The site on the minor capsid protein posed a problem of mixed chemistry. A loop carried an aspartate, an arginine and a tryptophan almost side by side, a helix presented both acidic and basic groups, and a strand added another arginine. An antibody Fv covering this surface had to meet nonpolar patches and charges of both signs, and any polar group stripped of its water would need a new partner.

The target sequence was: MAVFPDIRWPIYPIQESTPDISYKGQVENMTLITRKKTTKARRTYSVGYKLPTADYYKLRAFYDEVNCSGVFDWVHPETRETLNVRFADQLDFAANDYGVWMGTVKLQEV

The starting Fv was: VH: EVQLVESGGGLVQPGGSLRLSCAASGFTIYEDAIHWVRQAPGKGLEWVAYISTRNRYTSYADSVKGRFTISADTSKNTAYLQMNSLRAEDTAVYYCAREPKGYDVDLVNVLDYWGQGTLVTVSS VL: DIQMTQSPSSLSASVGDRVTITCRASQSIDDWLAWYQQKPGKAPKLLIYSASKLRSGVPSRFSGSRSGTDFTLTISSLQPEDFATYYCQQKDLSNIVTFGQGTKVEIK

A model of the two together, with the target as the first chain:
């Protein structure tokens, strides 16, 4: 099992999104019908990082290796729970000052 | 003041086991990484392993993989190196050292504070 | 994976001499190289990080530089307290740490 690279701590805020896993339909009497899907809710996280270039290169190399299809373990900074996740989107980092990269990592529970 | 104090060294027979301790003060081992680095008598420095407790991450040198296990007890602010199946070539002074991992982006990939070392001798 | 080749293995110099120690990485490590000083019976002490940045409290006669994969530690005017062994160190993208073999500096 791959493990998220050992880089500097994420910065706050940490955004968590819980998807609506209900099926929704509308019947002739305008009543909204919902039912819960049988699959697990797969939360997504948007996590900010402020990284020295060395750490950003570790993250970038890991992203290149696993891309959005590889699964890995990630430790949630607030709950301290180890989650099984994948990258949910591309990496978007900017070098705001020489040697310092800032951006977000988007993750989805598996 | 940052301090690291190693203990648990001693004489052990080949194939034996020993557990080293690294007691930290002036920082928390939950937040910064702890490395073990060894130095055989008259030889250079050889990195052994490290643990980053917050990130639940460990890394080991090939020479010790499968035989050594690094761990941490944050309630005691102490890291450990469990050494099994010891060999004569494991004879060395074992240092623990800190790698800063917090928000400070200036100190990168360095071991900024070291303990005094503890001697492990593997001999019949 | 990444090997650090440090040279020379030892050298002798007089007080006041300019001393140069080199460390070569087997592949690019950017600027992420540290230099340590170790005196007999003591733990290593960090001198230089990020190839050329001097740690607080380290005398200004110490300096570091990089040219490609070649890194240099320079002592501009050797002092008696600089008798020691010097090591370079890097940490790669897979979080494996490697030290150079060391350079023993002896004062004539």

All structures and binding outcomes described here were computed, not measured. Binder residues carry the prefix H: for the heavy chain or L: for the light chain, and target residues have no prefix. Numbering runs sequentially along each chain and follows no antibody scheme.

In the starting model, CDR-H2 gathered around D6 and reached toward R80, CDR-H3 ran along R8 and W9 and over to P52, and the light chain covered the helix from T53 to K58. This design was the first running best, and each variant was built on the running best of the moment.

## Variant 1: H:N109Y/L:N95W

H:N109Y/L:N95W was evaluated for its effect on binding, and the prediction was unfavorable. Both asparagines had hydrogen-bonded to K58. H:Y109 instead lay against A54 and bonded to D55, while L:W95 rested on D6 and K58 and bonded to the D6 backbone. The added aromatic surface probably did not repay the loss of polar partners for the lysine's ammonium group. The starting design was retained.

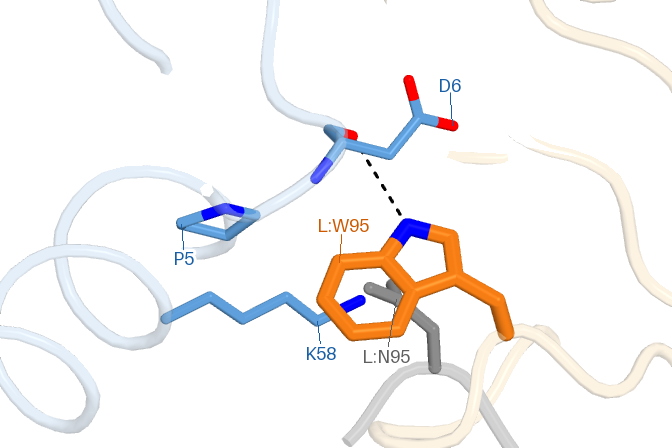
L:N95W is shown near P5, D6 and K58, with the old side chain gray, the new one orange and the target residues blue. In every panel, a dashed line is a polar contact in that particular model; the description keeps to bonds found in a majority of the models.

## Variant 2: H:G102W/L:L93E

The binder bearing H:G102W/L:L93E was predicted to stick to the target less well than the running best. The backbone of H:G102 had bonded to R8, and L:L93 had leaned on Y57 and K58. The variant could not be placed reliably, so its contacts offered no explanation. Tryptophan may have crowded a loop position suited to glycine, or glutamate may have spoiled a nonpolar contact. Neither was kept.

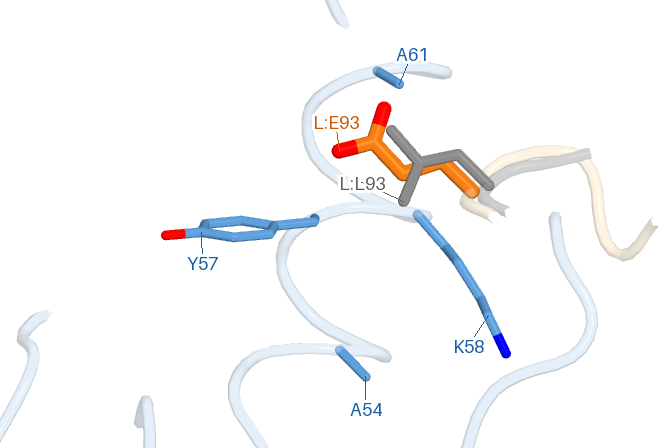
L:L93E is shown with A54, Y57, K58 and A61.

## Variant 3: L:D31W/L:W32L

With L:D31W/L:W32L, predicted binding went down sharply. L:D31 had made no stable contact, whereas L:W32 had covered T53, A54 and Y57. No dependable bound arrangement emerged. One reading was that leucine could not replace the broad indole face on the helix, and that a tryptophan next door did not compensate. The pair was discarded.

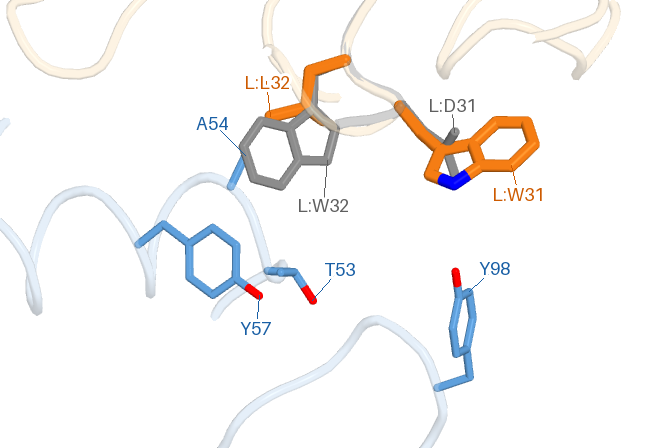
L:D31W/L:W32L is overlaid on the earlier design's pose, beside T53, A54, Y57 and Y98.

## Variant 4: H:K101R/H:N109D

The binder bearing H:K101R/H:N109D was predicted to engage the target more tightly than the running best did. H:R101 preserved the lysine's salt bridge to D6 and its bond to the D6 backbone, while adding a bond to the I7 backbone and packing against both residues. H:D109 turned a neutral hydrogen bond with K58 into a salt bridge, despite lying near the like-charged D55. Either the flat, donor-rich guanidinium group or the new charge pair could have supplied the gain. Both mutations were carried forward.

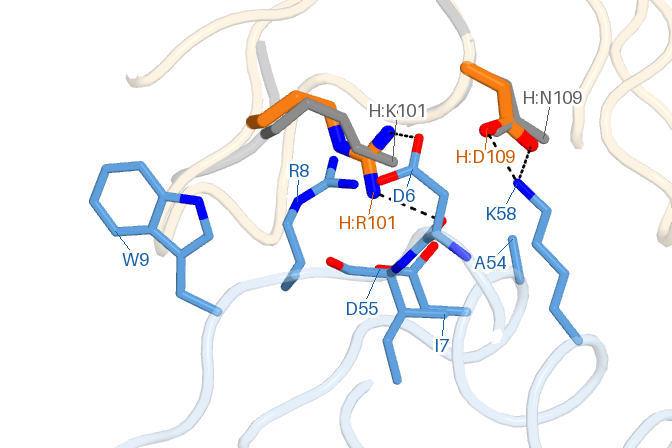
H:K101R/H:N109D is shown with D6, I7, R8, D55 and K58.

## Variant 5: H:E31D/H:V105S/L:W32E

Introduced into this binder, H:E31D/H:V105S/L:W32E was a roughly neutral change for predicted binding. H:D31 stayed against W9 and added a backbone hydrogen bond to it. H:S105 exchanged valine's packing on P52 and V100 for a backbone bond to R8, and L:E32 kept contact with A54 but lost T53. Polar gains may have balanced nonpolar losses. The running best was unchanged.

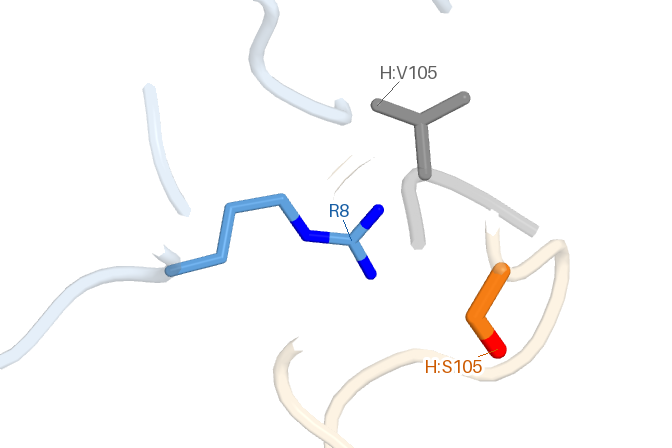
H:V105S is shown beside R8, with the old binder overlaid on the new pose.

## Variant 6: H:S52L/H:D104R

For H:S52L/H:D104R, the computed binding verdict was strongly unfavorable. H:S52 had hydrogen-bonded to D6, and the backbone of H:D104 to R8. The variant's placement was too uncertain to assign contacts. Plausibly, leucine put bulk where the D6 carboxylate needed a hydroxyl, or arginine brought positive charge too close to R8 and K50. Both were dropped.

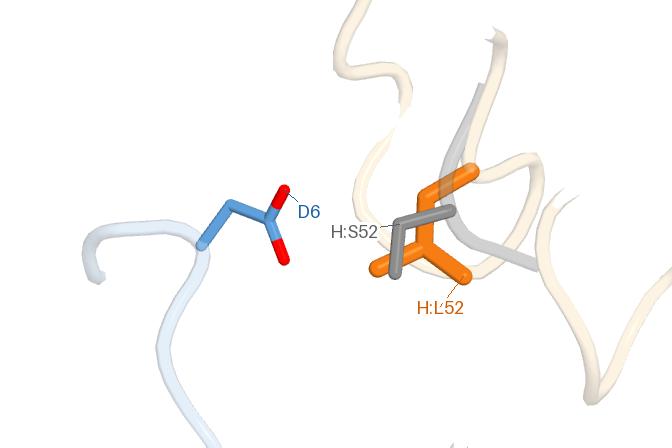
H:S52L is shown beside D6.

## Variant 7: H:E31D/H:Y57F/L:L93Y

When H:E31D/H:Y57F/L:L93Y was evaluated, its predicted effect on binding was unfavorable. Each new residue kept its predecessor's partners: H:D31 met W9, H:F57 met D6, and L:Y93 met Y57 and K58. Nearby, however, L:N95 lost its hydrogen bond and packing with K58. The larger tyrosine may have disturbed that arrangement, although its effect was not isolated. The variant was set aside.

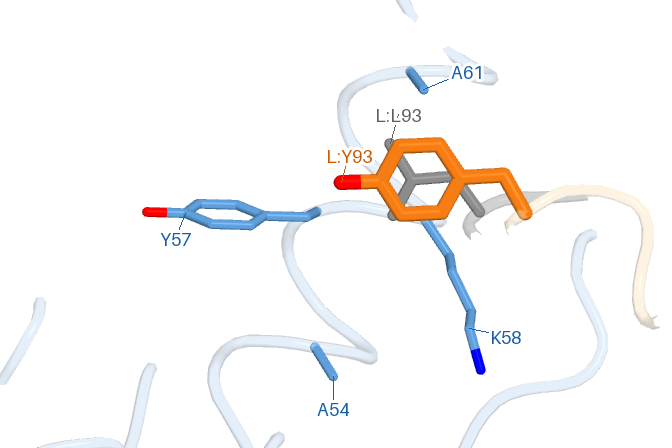
L:L93Y is shown with A54, Y57, K58 and A61.

## Variant 8: H:R101L/L:D30T

The binder bearing H:R101L/L:D30T was expected to stick far less well than the running best. H:L101 only grazed D6 and R8, forfeiting arginine's salt bridge and its bonds to the backbone of D6 and I7. H:R54 also lost its backbone bond to R80. Since L:T30 merely brushed Y57, as the aspartate had, the missing arginine was the likelier cause. Neither mutation was adopted.

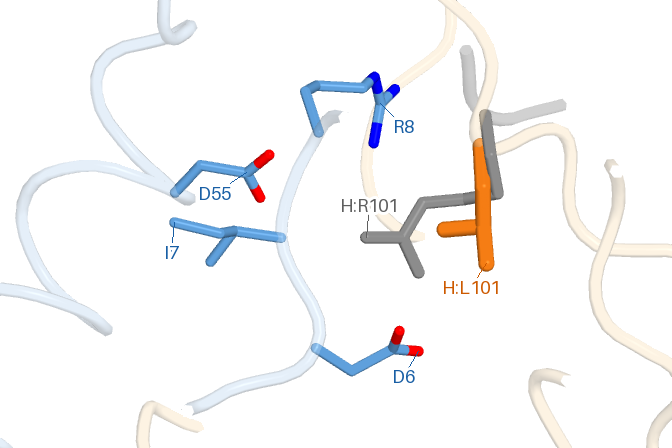
H:R101L is shown with D6, I7, R8 and D55.

## Variant 9: H:Y30L/H:R54L/H:V105S

With H:Y30L/H:R54L/H:V105S, modelled binding went up. H:L30 gave up tyrosine's hydrogen bond to R80 but packed against W9 as well as R80. H:L54 kept the W9 contact and the backbone bond to R80, reached P77, and removed a positive charge from beside R80. H:S105 again traded nonpolar packing for a backbone bond to R8, and the backbones of H:E31 and H:T53 gained bonds to W9 and R80, respectively. Nonpolar cover for W9 with less charge repulsion was a reasonable explanation, though the credit could not be divided. All three mutations entered the running best.

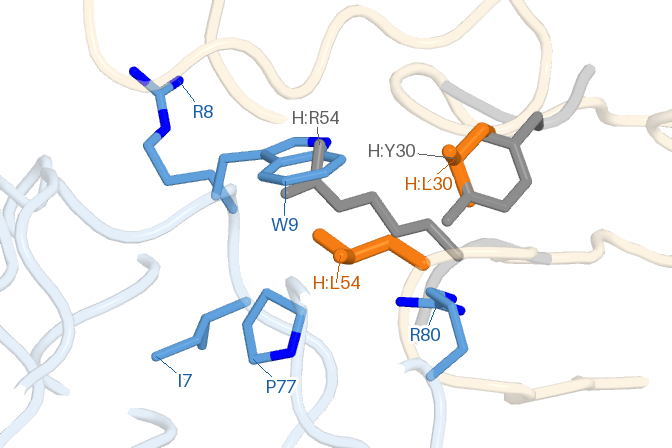
H:Y30L/H:R54L is shown with I7, R8, W9, P77 and R80.

## Variant 10: H:T28S/H:E31D

The binder bearing H:T28S/H:E31D was computed to engage the target more tightly than the running best did. Neither threonine nor serine at H:28 made a lasting contact. H:D31 retained the backbone bond to W9 but lost glutamate's packing there. The contacts did not explain the gain, and H:E31D had already appeared in a neutral and an unfavorable combination. Both mutations were carried forward.

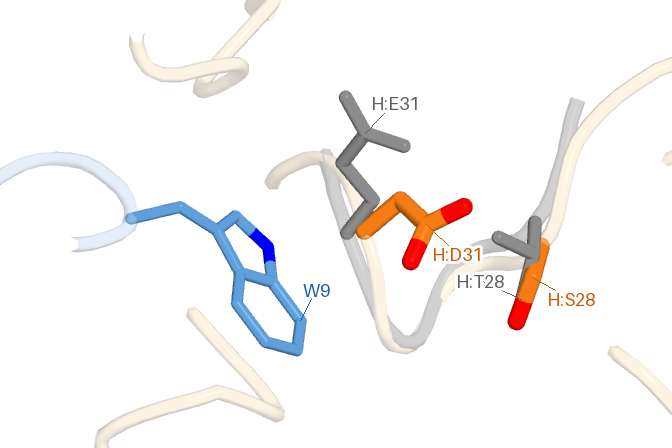
H:T28S/H:E31D is shown with W9.

## Variant 11: H:L54Y/H:R56L/L:D31L

Introducing H:L54Y/H:R56L/L:D31L was a large setback for predicted binding. H:R56 had rested on V75 and bonded to T82 and the R80 backbone, but leucine there made no stable contact. H:Y54 added P10 to its neighbors while losing the backbone bond to R80, and L:L31 settled against Y98, which the aspartate had only skimmed. The new packing apparently could not replace the hydrogen bonds along the target strand. The running best stood.

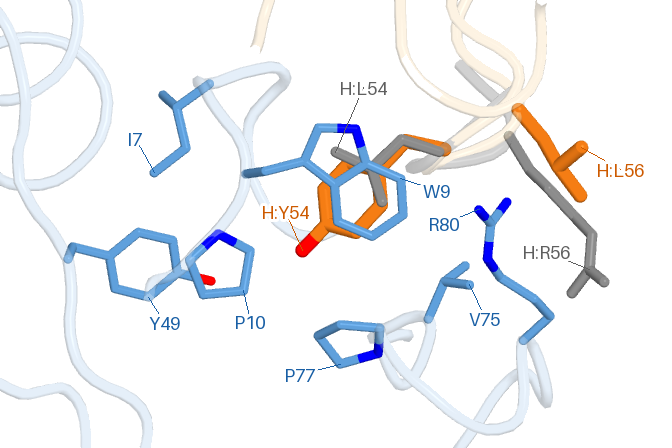
H:L54Y/H:R56L is shown with W9, P10, V75, P77 and R80.

## Variant 12: H:D31T/H:L54F

For H:D31T/H:L54F, the predicted binding verdict was unfavorable. H:T31 lost the backbone bond to W9 and scarcely reached that residue. H:F54 kept leucine's contacts and extended to P10. The lost bond may have outweighed the extra packing, or the rigid ring may have fitted less comfortably. Neither mutation was kept.

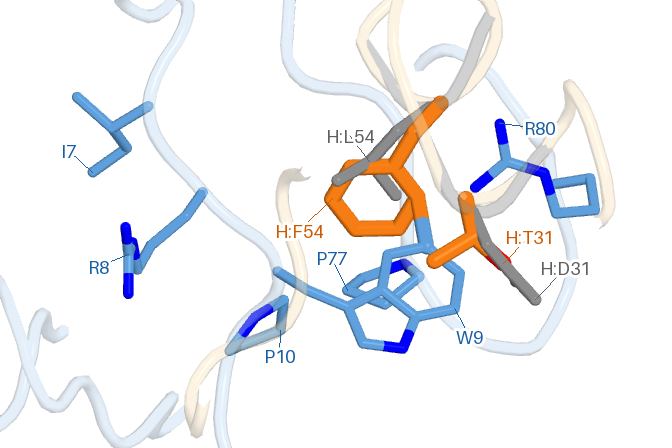
H:D31T/H:L54F is shown with W9, P10, P77 and R80.

## Variant 13: H:L30F/H:L54V

H:L30F/H:L54V was assessed for its effect on binding, and the computed call was strongly unfavorable. H:F30 touched R80 in addition to W9, but the shorter H:V54 retained only W9, losing P77 and the backbone bond to R80. Backbone bonds from H:T53 to R80 and from H:Y103 to R8 also vanished. Redistributing bulk around W9 may have unseated the neighboring loops. The variant was discarded.

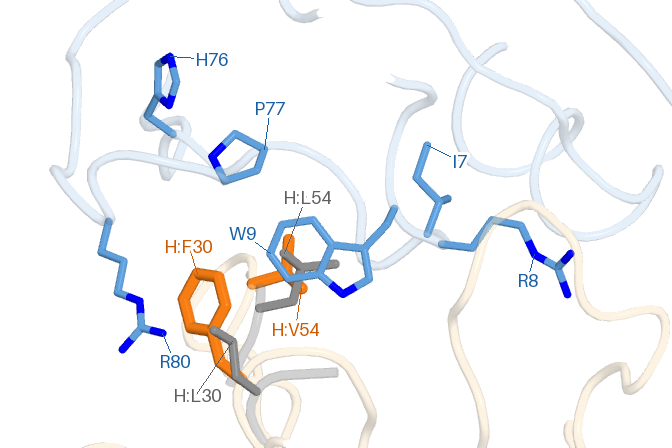
H:L30F/H:L54V is shown with R8, W9, P77 and R80.

## Variant 14: H:L54Y/H:D109S/L:K91N

The binder bearing H:L54Y/H:D109S/L:K91N was predicted to stick much less well than the running best. H:Y54 left P77 and bonded to the backbone of I7, R8 and W9, while H:Y103 lost its backbone bond to R8. Neither H:S109 nor L:N91 held a steady contact, so the like-charge encounters with D55 and K58 disappeared, along with the salt bridge to K58. Losing that bridge probably contributed, although the tyrosine may also have been costly. None of the three was adopted.

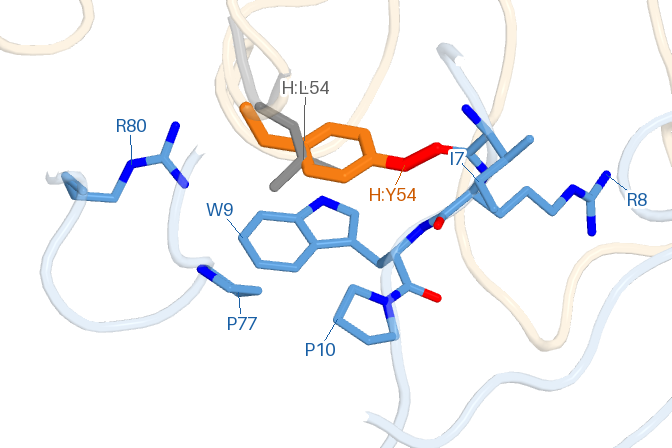
H:L54Y is shown with I7, R8, W9, P77 and R80.

## Variant 15: H:Y103F/H:V108L

With H:Y103F/H:V108L, computed binding fell steeply. H:F103 kept the I11 contact and the backbone bond to R8 but no longer lay against W9. H:L108 touched A54 as well as P52, and the light chain gained packing on the helix. These modest shifts did not fully account for so large a fall, though the lost W9 contact or crowding by leucine may have played a part. Both mutations were dropped.

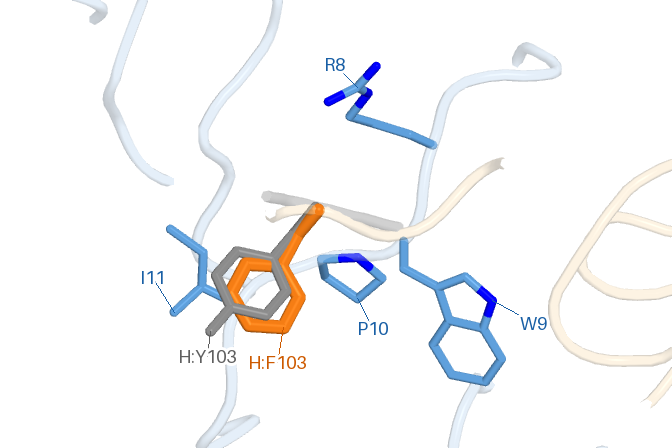
H:Y103F is shown with R8, W9, P10 and I11.

## The resulting design and its site

The overall best was variant 10, which carried H:T28S/H:Y30L/H:E31D/H:R54L/H:K101R/H:V105S/H:N109D and an unchanged light chain. It was predicted to bind far better than the starting design, with a confidently modelled interface.

Its sequence was: VH: EVQLVESGGGLVQPGGSLRLSCAASGFSILDDAIHWVRQAPGKGLEWVAYISTLNRYTSYADSVKGRFTISADTSKNTAYLQMNSLRAEDTAVYYCAREPRGYDSDLVDVLDYWGQGTLVTVSS VL: DIQMTQSPSSLSASVGDRVTITCRASQSIDDWLAWYQQKPGKAPKLLIYSASKLRSGVPSRFSGSRSGTDFTLTISSLQPEDFATYYCQQKDLSNIVTFGQGTKVEIK

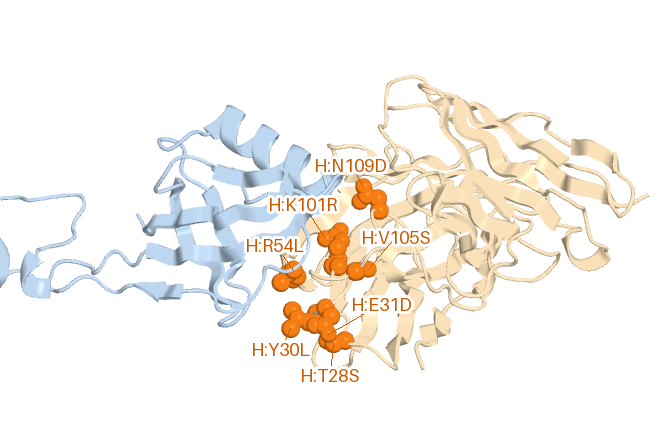
The whole final complex is shown with the target pale blue, the binder pale orange and the side chains that differ from the start as orange spheres.

The predictions favored a binder that gave the target's charges specific partners. D6 was best served by arginine at H:101, supported by the polar side chains of H:Y50, H:S52 and H:N55. K58 was paired with a carboxylate at H:109 and an amide at L:95, and K50 with H:D104. R8 was held largely by the CDR-H3 backbone, including that of the small residues H:G102 and H:S105, while H:R56 hydrogen-bonded to the strand at R80 and T82.

On the nonpolar patches, the predictions favored fit over size: leucines at H:30 and H:54 and tyrosine at H:103 around W9, valine at H:108 on P52, and L:W32 and L:L93 on the helix. They disfavored variants that removed the polar partners of D6, K58 or the strand, put aromatic bulk at H:102 or beside K58, or replaced H:L54 with a ring or a shorter branch. Because every variant combined mutations, these preferences for individual positions remained inferences.